The target is a cohesin domain-containing protein from the Bacteroidota/Chlorobiota group. Its binding site is a face of beta strands with exposed hydrophobic side chains, bordered by charged residues and loops.

Target sequence: MSQRKTYRYKNLSVAVQDNEDVTFTVDFISDVNTSYTLVDIPGNNDPEIDDEGSALLGKGSDLRSEKTIVVCDVDNLADQEDRITINFLVNGEVIVPFDKPKSEEPRPIIVLKIKFPEP

The starting design is a 94-residue minibinder: DEFMERVRRLAAKFARRVIERFRAIFDAGDGDNLERRARAEYRRLLNHALLMAEAMPDDDDDDGTIDLRRARRYMRRVLFSAYRYLLSLFRALQ

Structure prediction before any mutation:
Amino acid sequence: MSQRKTYRYKNLSVAVQDNEDVTFTVDFISDVNTSYTLVDIPGNNDPEIDDEGSALLGKGSDLRSEKTIVVCDVDNLADQEDRITINFLVNGEVIVPFDKPKSEEPRPIIVLKIKFPEP
Amino acid sequence: DEFMERVRRLAAKFARRVIERFRAIFDAGDGDNLERRARAEYRRLLNHALLMAEAMPDDDDDDGTIDLRRARRYMRRVLFSAYRYLLSLFRALQ
């Protein structure tokens, strides 16, 4: 049972100013019992998000040296749901509108790789 | 190369996180539960570290140039070393 499907979005790019705070948000449209989101940023203060919510990643200038990697582990979706619908946002803008049938993979792993270039 | 360098930085991040979480569990201080809680947290952090390491390859054509088995082994080794060291300190302080 180690063959959970991983959905990968590797060419995401969001232009941000050097001085701009960058906030990442997981917004579950589908009802979820258990999920968590791990974020690997440049530096040492990686945020974690339980189920849904937002995390400050840092300033744009601090995030340019490497890609930010987000891993969302949907461990337990509510039984009544037949689709897994999640919006992933940067600074209020949807960068990935994830929407897949639960029947394809009921416990997906979702990977986002995001660059934050200068405008 | 660049993949393994990022894996090493990730491992260092998670090792520091093991130390911080173990210290928090120790400071919260109920003798009989401390080792059980520390072991549970270590297992959780190791699972998170492995998940992130498996996510790190840049694309789907990493068929032979990315050694995920080596990355997972390295991650397990680093985190287990931190965990065993902290356990030995905890036992010495009891």

All structures and binding outcomes here come from computation, not measurement. Each candidate makes one substitution in the parent, the best binder so far.

Q: Binder Asp27, in helix 1, has no steady target contact. Does D27A give the target a stronger partner?

A: No, an equivalent one is predicted, and the parent stays. Alanine makes no steady contact either, so this charge seems to matter little.

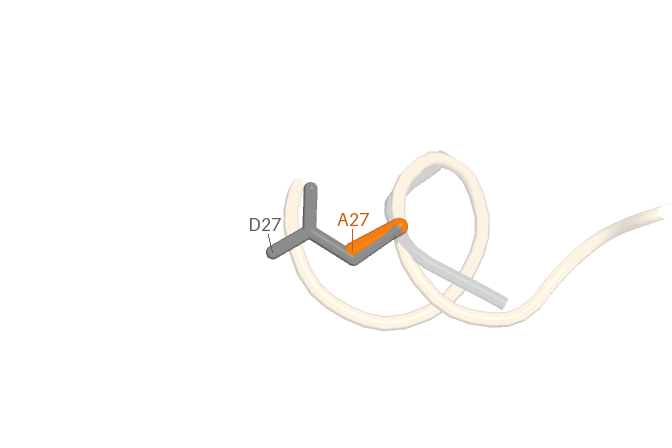
D27A, with the old binder laid onto the new pose: old side chains are gray, new ones orange and target residues blue, though none is close enough to draw here. Here and below, any dashes link polar atoms that lie close in one sampled model; the description keeps to bonds found in a majority of the models.

Q: Binder Arg6, in helix 1, forms salt bridges with target Asp40 and Glu66, touches Ile69 and hydrogen-bonds to the Lys67 backbone. Is binding preserved with R6K?

A: Yes, predicted binding is essentially preserved, and the parent stays. Lysine holds no steady contact, but its positive charge may still suit this acidic patch.

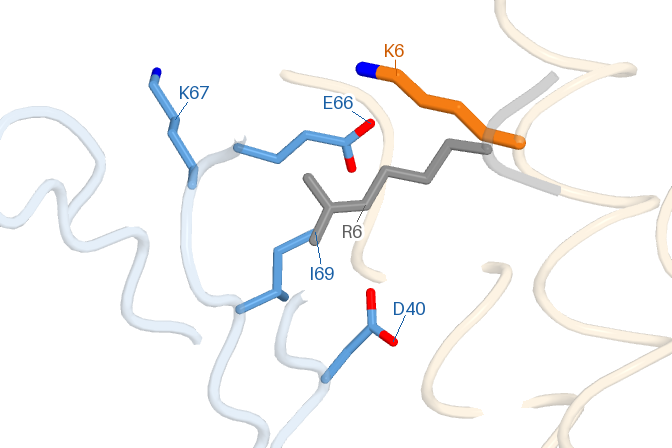
R6K, with target Asp40, Glu66, Lys67 and Ile69.

Q: Binder Glu20, in helix 1, lacks a steady target partner. Does E20R push affinity up or down?

A: Up, by prediction, and this candidate becomes the parent. Arg20 forms salt bridges with target Asp46 and Glu48. Reversing the charge probably turns repulsion into attraction, although binder Lys13 gives up its own bridge to Asp46.

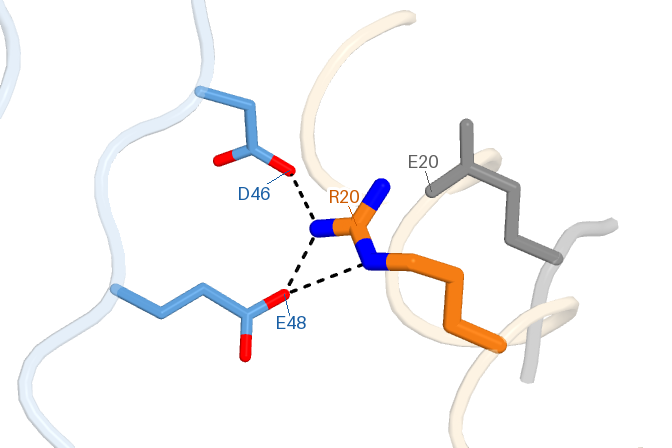
E20R, with target Asp46 and Glu48.

Q: Binder Arg9, in helix 1, pairs with target Glu66. Does the R9L candidate hold on more tightly?

A: Seemingly not; its modelled grip loosens, and Arg9 stays. Leucine finds no lasting contact, and binder Arg20 loses its bridge to target Asp46 as binder Lys13 regains one. A hydrocarbon side chain likely offers little to this polar edge.

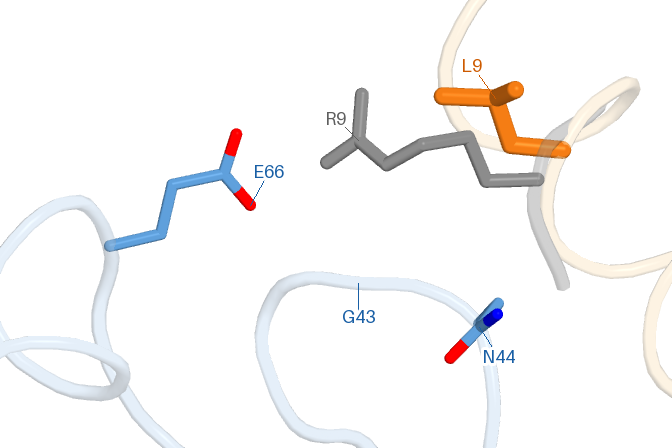
R9L, with target Gly43, Asn44 and Glu66.

Q: Binder Leu51, in helix 2, grazes target Val71, Asp73 and Ile109. How is binding affected by L51Y?

A: Negatively, in the prediction, so Leu51 stays. Tyrosine rests against target Val71 and Ile109, but binder Met52 loses target Ile69 and binder Ala55 loses target Val111. The bulky ring may keep the rest of the helix from settling.

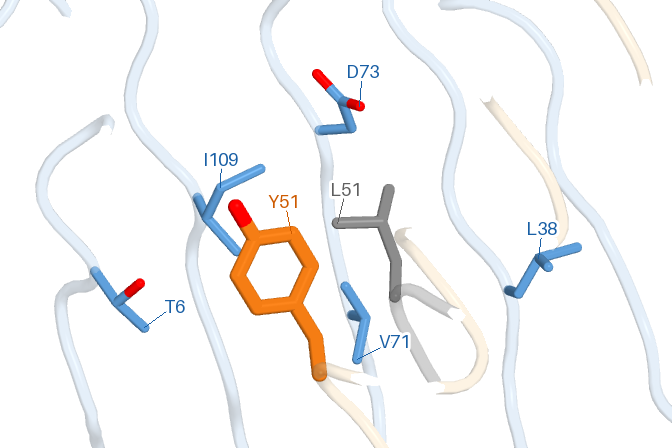
L51Y, with target Thr6, Leu38, Val71, Asp73 and Ile109.

Q: Binder Asp60, in a loop, makes no lasting target contact. Does D60E make a stronger partner than the parent?

A: No, the two are computed to be comparable, and the parent stays. Glutamate carries the same charge farther out and still finds no steady partner.

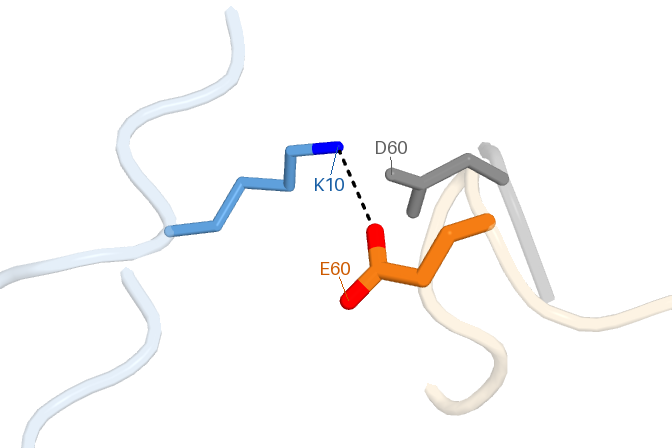
D60E, with target Lys10.

Q: Binder Phe14, in helix 1, does not steadily touch the target. Is binding preserved with F14M?

A: Preserved and greatly improved, by prediction, so F14M joins the parent. Met14 lies against target Leu38, binder His48 shifts from Leu38 to target Asp73, and binder Arg6 gains a hydrogen bond to the target Asp40 backbone. A flexible chain may seat the helices better than a rigid ring, though these modest changes hardly explain so large a gain.

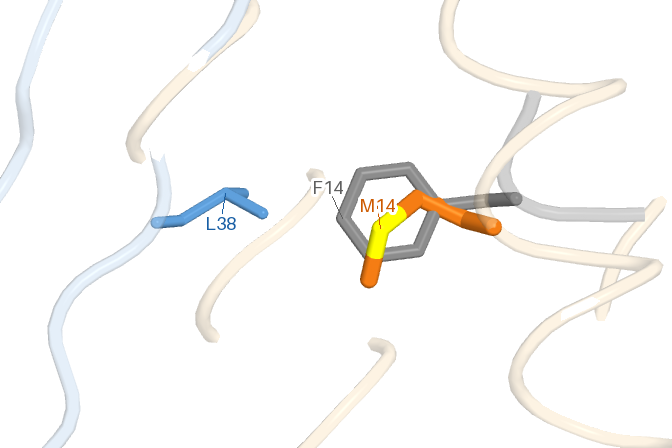
F14M, with target Leu38.

Q: Binder His48, in helix 2, touches target Tyr36 and hydrogen-bonds to Asp73. Which way does H48M move affinity?

A: Predicted affinity goes up, and H48M is carried forward. Met48 spreads across target Tyr36, Thr37, Leu38, Val71 and Asp73, while binder Arg9 gains a salt bridge to target Asp40. Covering this largely hydrophobic patch probably outweighs the lost hydrogen bond.

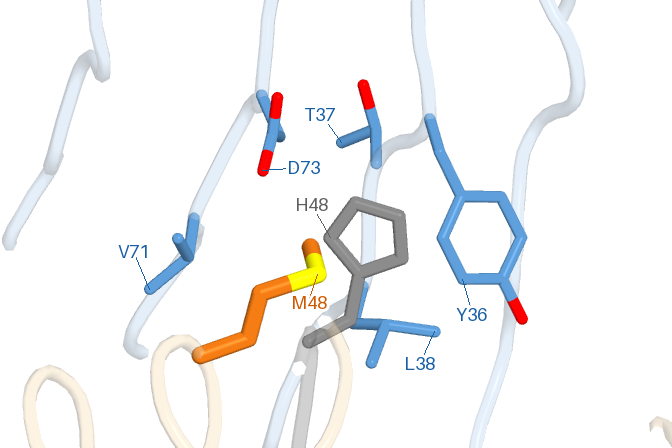
H48M, with target Tyr36, Thr37, Leu38, Val71 and Asp73.

Q: Binder Arg17, in helix 1, bridges to target Asp46 and Glu48, hydrogen-bonds to Tyr36 and touches Leu38. Does R17I tighten the hold?

A: Seemingly not; the modelled grip is similar, and the parent stays. Isoleucine touches target Leu38 and Asp46, and binder Leu45 now meets target Tyr36. Nonpolar packing may offset the lost salt bridges.

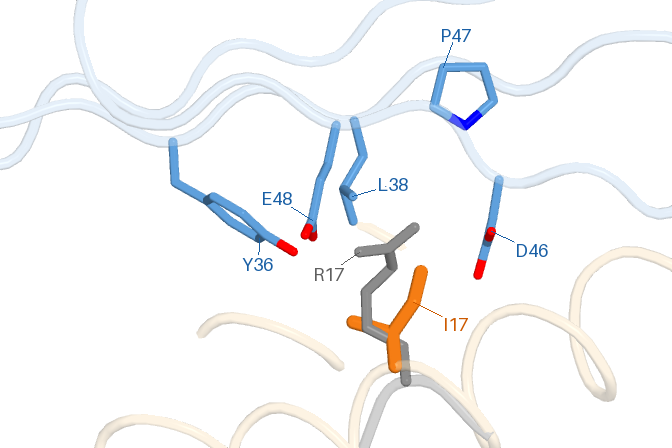
R17I, with target Tyr36, Leu38, Asp46, Pro47 and Glu48.

Q: Binder Arg44, in helix 2, forms a salt bridge with target Asp73 and hydrogen-bonds to its backbone. How is binding affected by R44Q?

A: Hardly at all, by prediction, and Arg44 remains. Glutamine still touches and hydrogen-bonds to target Asp73, suggesting that a neutral polar partner suffices.

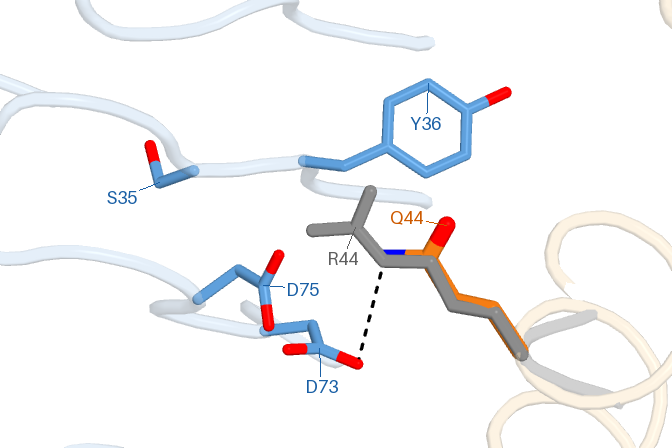
R44Q, with target Ser35, Tyr36, Asp73 and Asp75.

Q: Binder Asp59, in the loop, forms a salt bridge with target Lys10. Does D59E give the target a stronger partner?

A: No, an equivalent one is expected, so the parent stands. Glutamate keeps the bridge, which apparently tolerates either chain length.

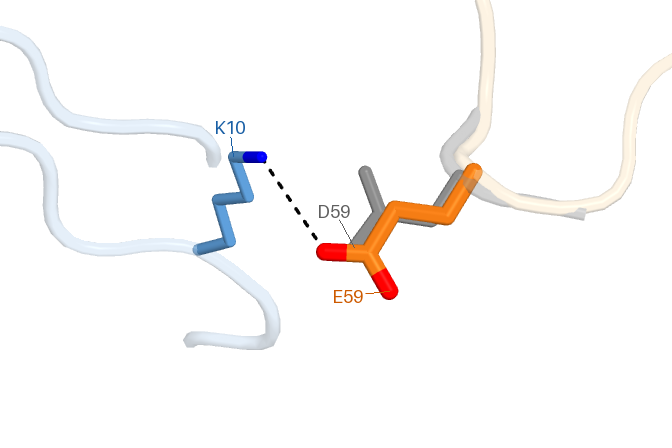
D59E, with target Lys10.

Q: Binder Glu41, in helix 2, has no regular contact with the target. Does binding survive E41T?

A: Yes, computed binding is essentially unchanged, and the parent stays. Threonine also makes no steady contact, consistent with a position outside the interface.

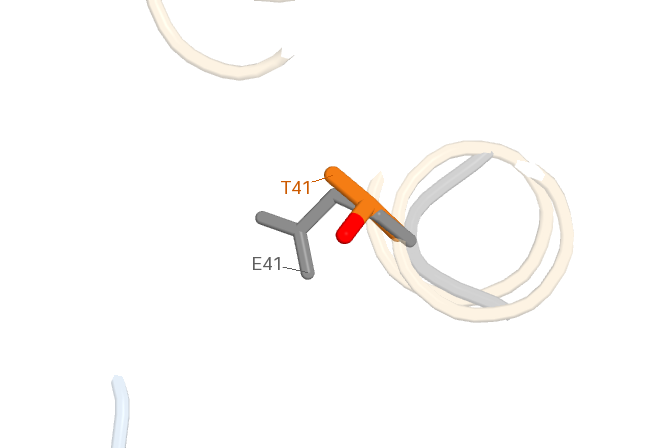
E41T, with no target residue close enough to draw.

Q: Binder Arg6 still pairs with target Asp40 and Glu66 and hydrogen-bonds to the Lys67 backbone. Would you say R6F pushes affinity up or down?

A: Down, in the prediction, so Arg6 stays. Phenylalanine only leans on target Asp40, and binder Arg9 loses its bridge to that residue. Since lysine is tolerated in an earlier parent without steady contacts, the likely cost is losing positive charge or placing a ring among acids.

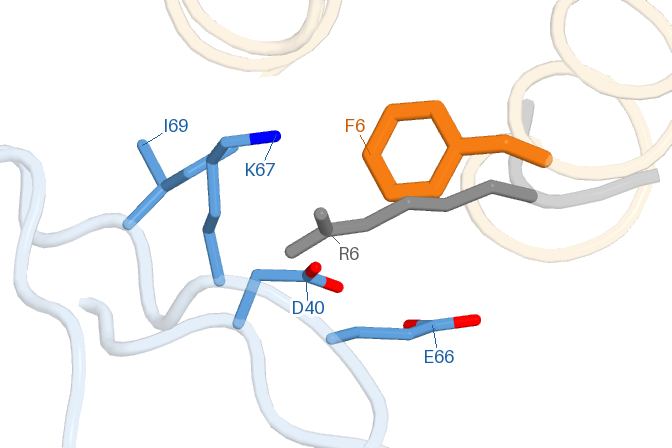
R6F, with target Asp40, Glu66, Lys67 and Ile69.

Q: Back in the loop, binder Asp59 pairs with target Lys10. Does the D59N candidate hold on more tightly?

A: Apparently not; its predicted grip is much the same, and the parent remains. Neutral asparagine only brushes target Lys10, so this bridge probably contributes little.

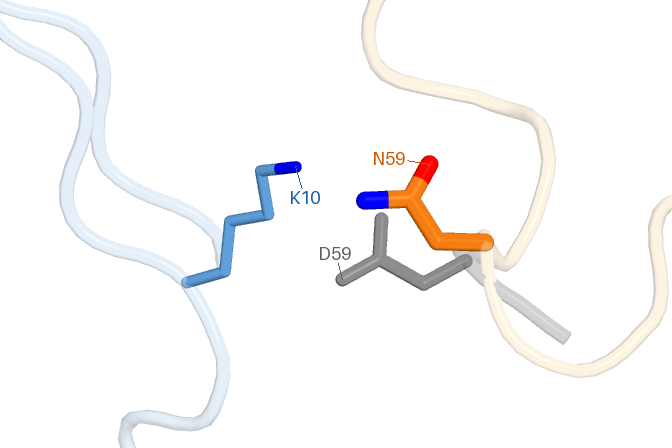
D59N, with target Lys10.

Q: Binder Met52, in helix 2, covers target Leu38, Val39, Asp40, Ile69 and Val71. What does M52L do to binding?

A: Very little, as modelled, and Met52 stays. Leucine retains target Leu38, Ile69 and Val71, likely the hydrophobic contacts that matter most here.

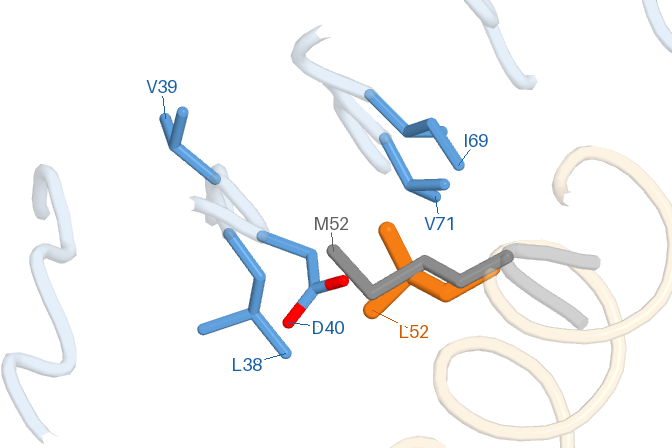
M52L, with target Leu38, Val39, Asp40, Ile69 and Val71.

Q: Binder Glu54, in helix 2, makes glancing contact with target Arg8. Does E54R yield a stronger partner?

A: No, a weaker one is predicted, so Glu54 stays. Arginine also just skims target Arg8, and binder Arg9 loses contact with target Pro42 and Gly43. Repulsion between the neighbouring positive charges is a plausible cause, since it needs no close contact.

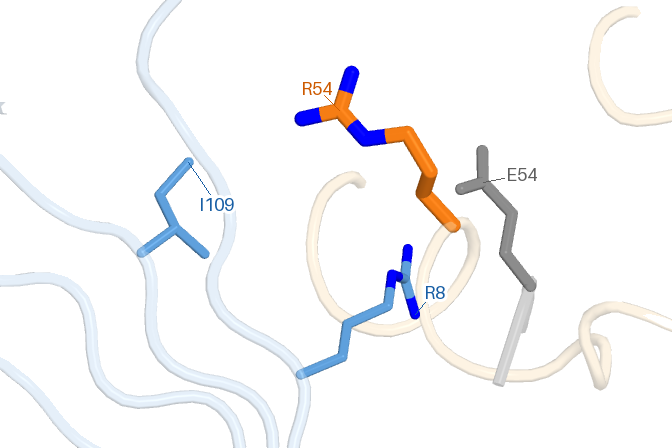
E54R, with target Arg8 and Ile109.

Q: Binder Arg17 still engages target Tyr36, Leu38, Asp46 and Glu48. Is binding preserved with R17S?

A: Yes, it is predicted to be about the same, and the parent stays. Serine scarcely reaches target Tyr36 and Leu38, but binder Arg16 picks up a bridge to target Asp46. As with isoleucine, binder Leu45 meets target Tyr36, so neighbours may compensate.

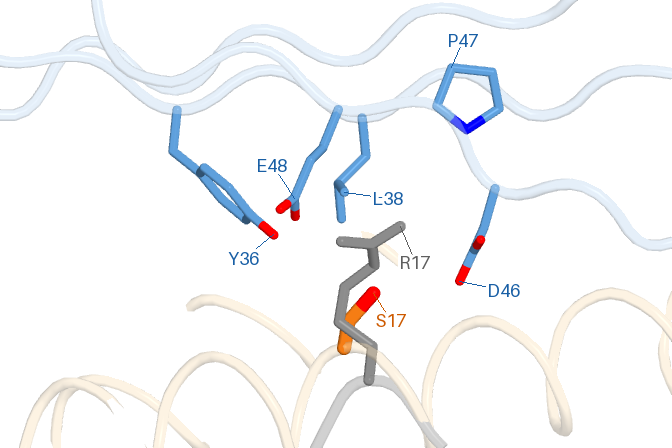
R17S, with target Tyr36, Leu38, Asp46, Pro47 and Glu48.

The best design carries E20R, F14M and H48M. It has a confidently modelled interface and is predicted to bind far better than the start.

Final sequence: DEFMERVRRLAAKMARRVIRRFRAIFDAGDGDNLERRARAEYRRLLNMALLMAEAMPDDDDDDGTIDLRRARRYMRRVLFSAYRYLLSLFRALQ

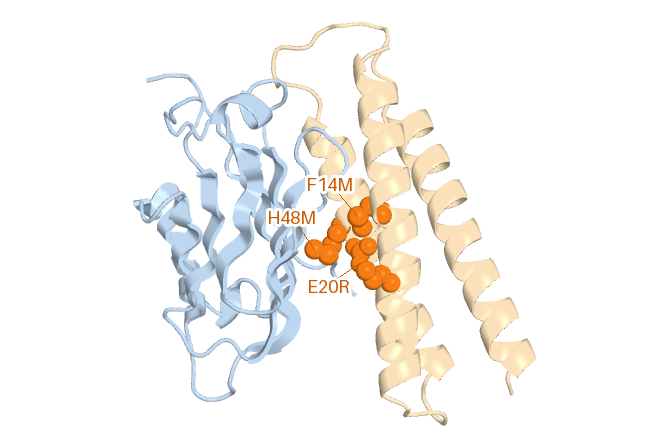
The final complex, with the target pale blue, the binder pale orange and side chains that differ from the start as orange spheres.

For this target, the predictions favor flexible hydrophobic side chains over the strands: methionine at binder positions 14 and 48, around target Leu38, and methionine or leucine at 52, against target Ile69 and Val71. They also favor positive charge along helix 1, facing the target's acids, with arginine or lysine at binder position 6 and arginine at 9 and 20.

Binder positions 17, 44 and 59 tolerate losing their salt bridges, and the substitutions tried at 27, 41 and 60 make little difference. The predictions argue against aromatic rings at binder positions 6, 14 and 51, leucine at 9, and arginine at 54, beside target Arg8.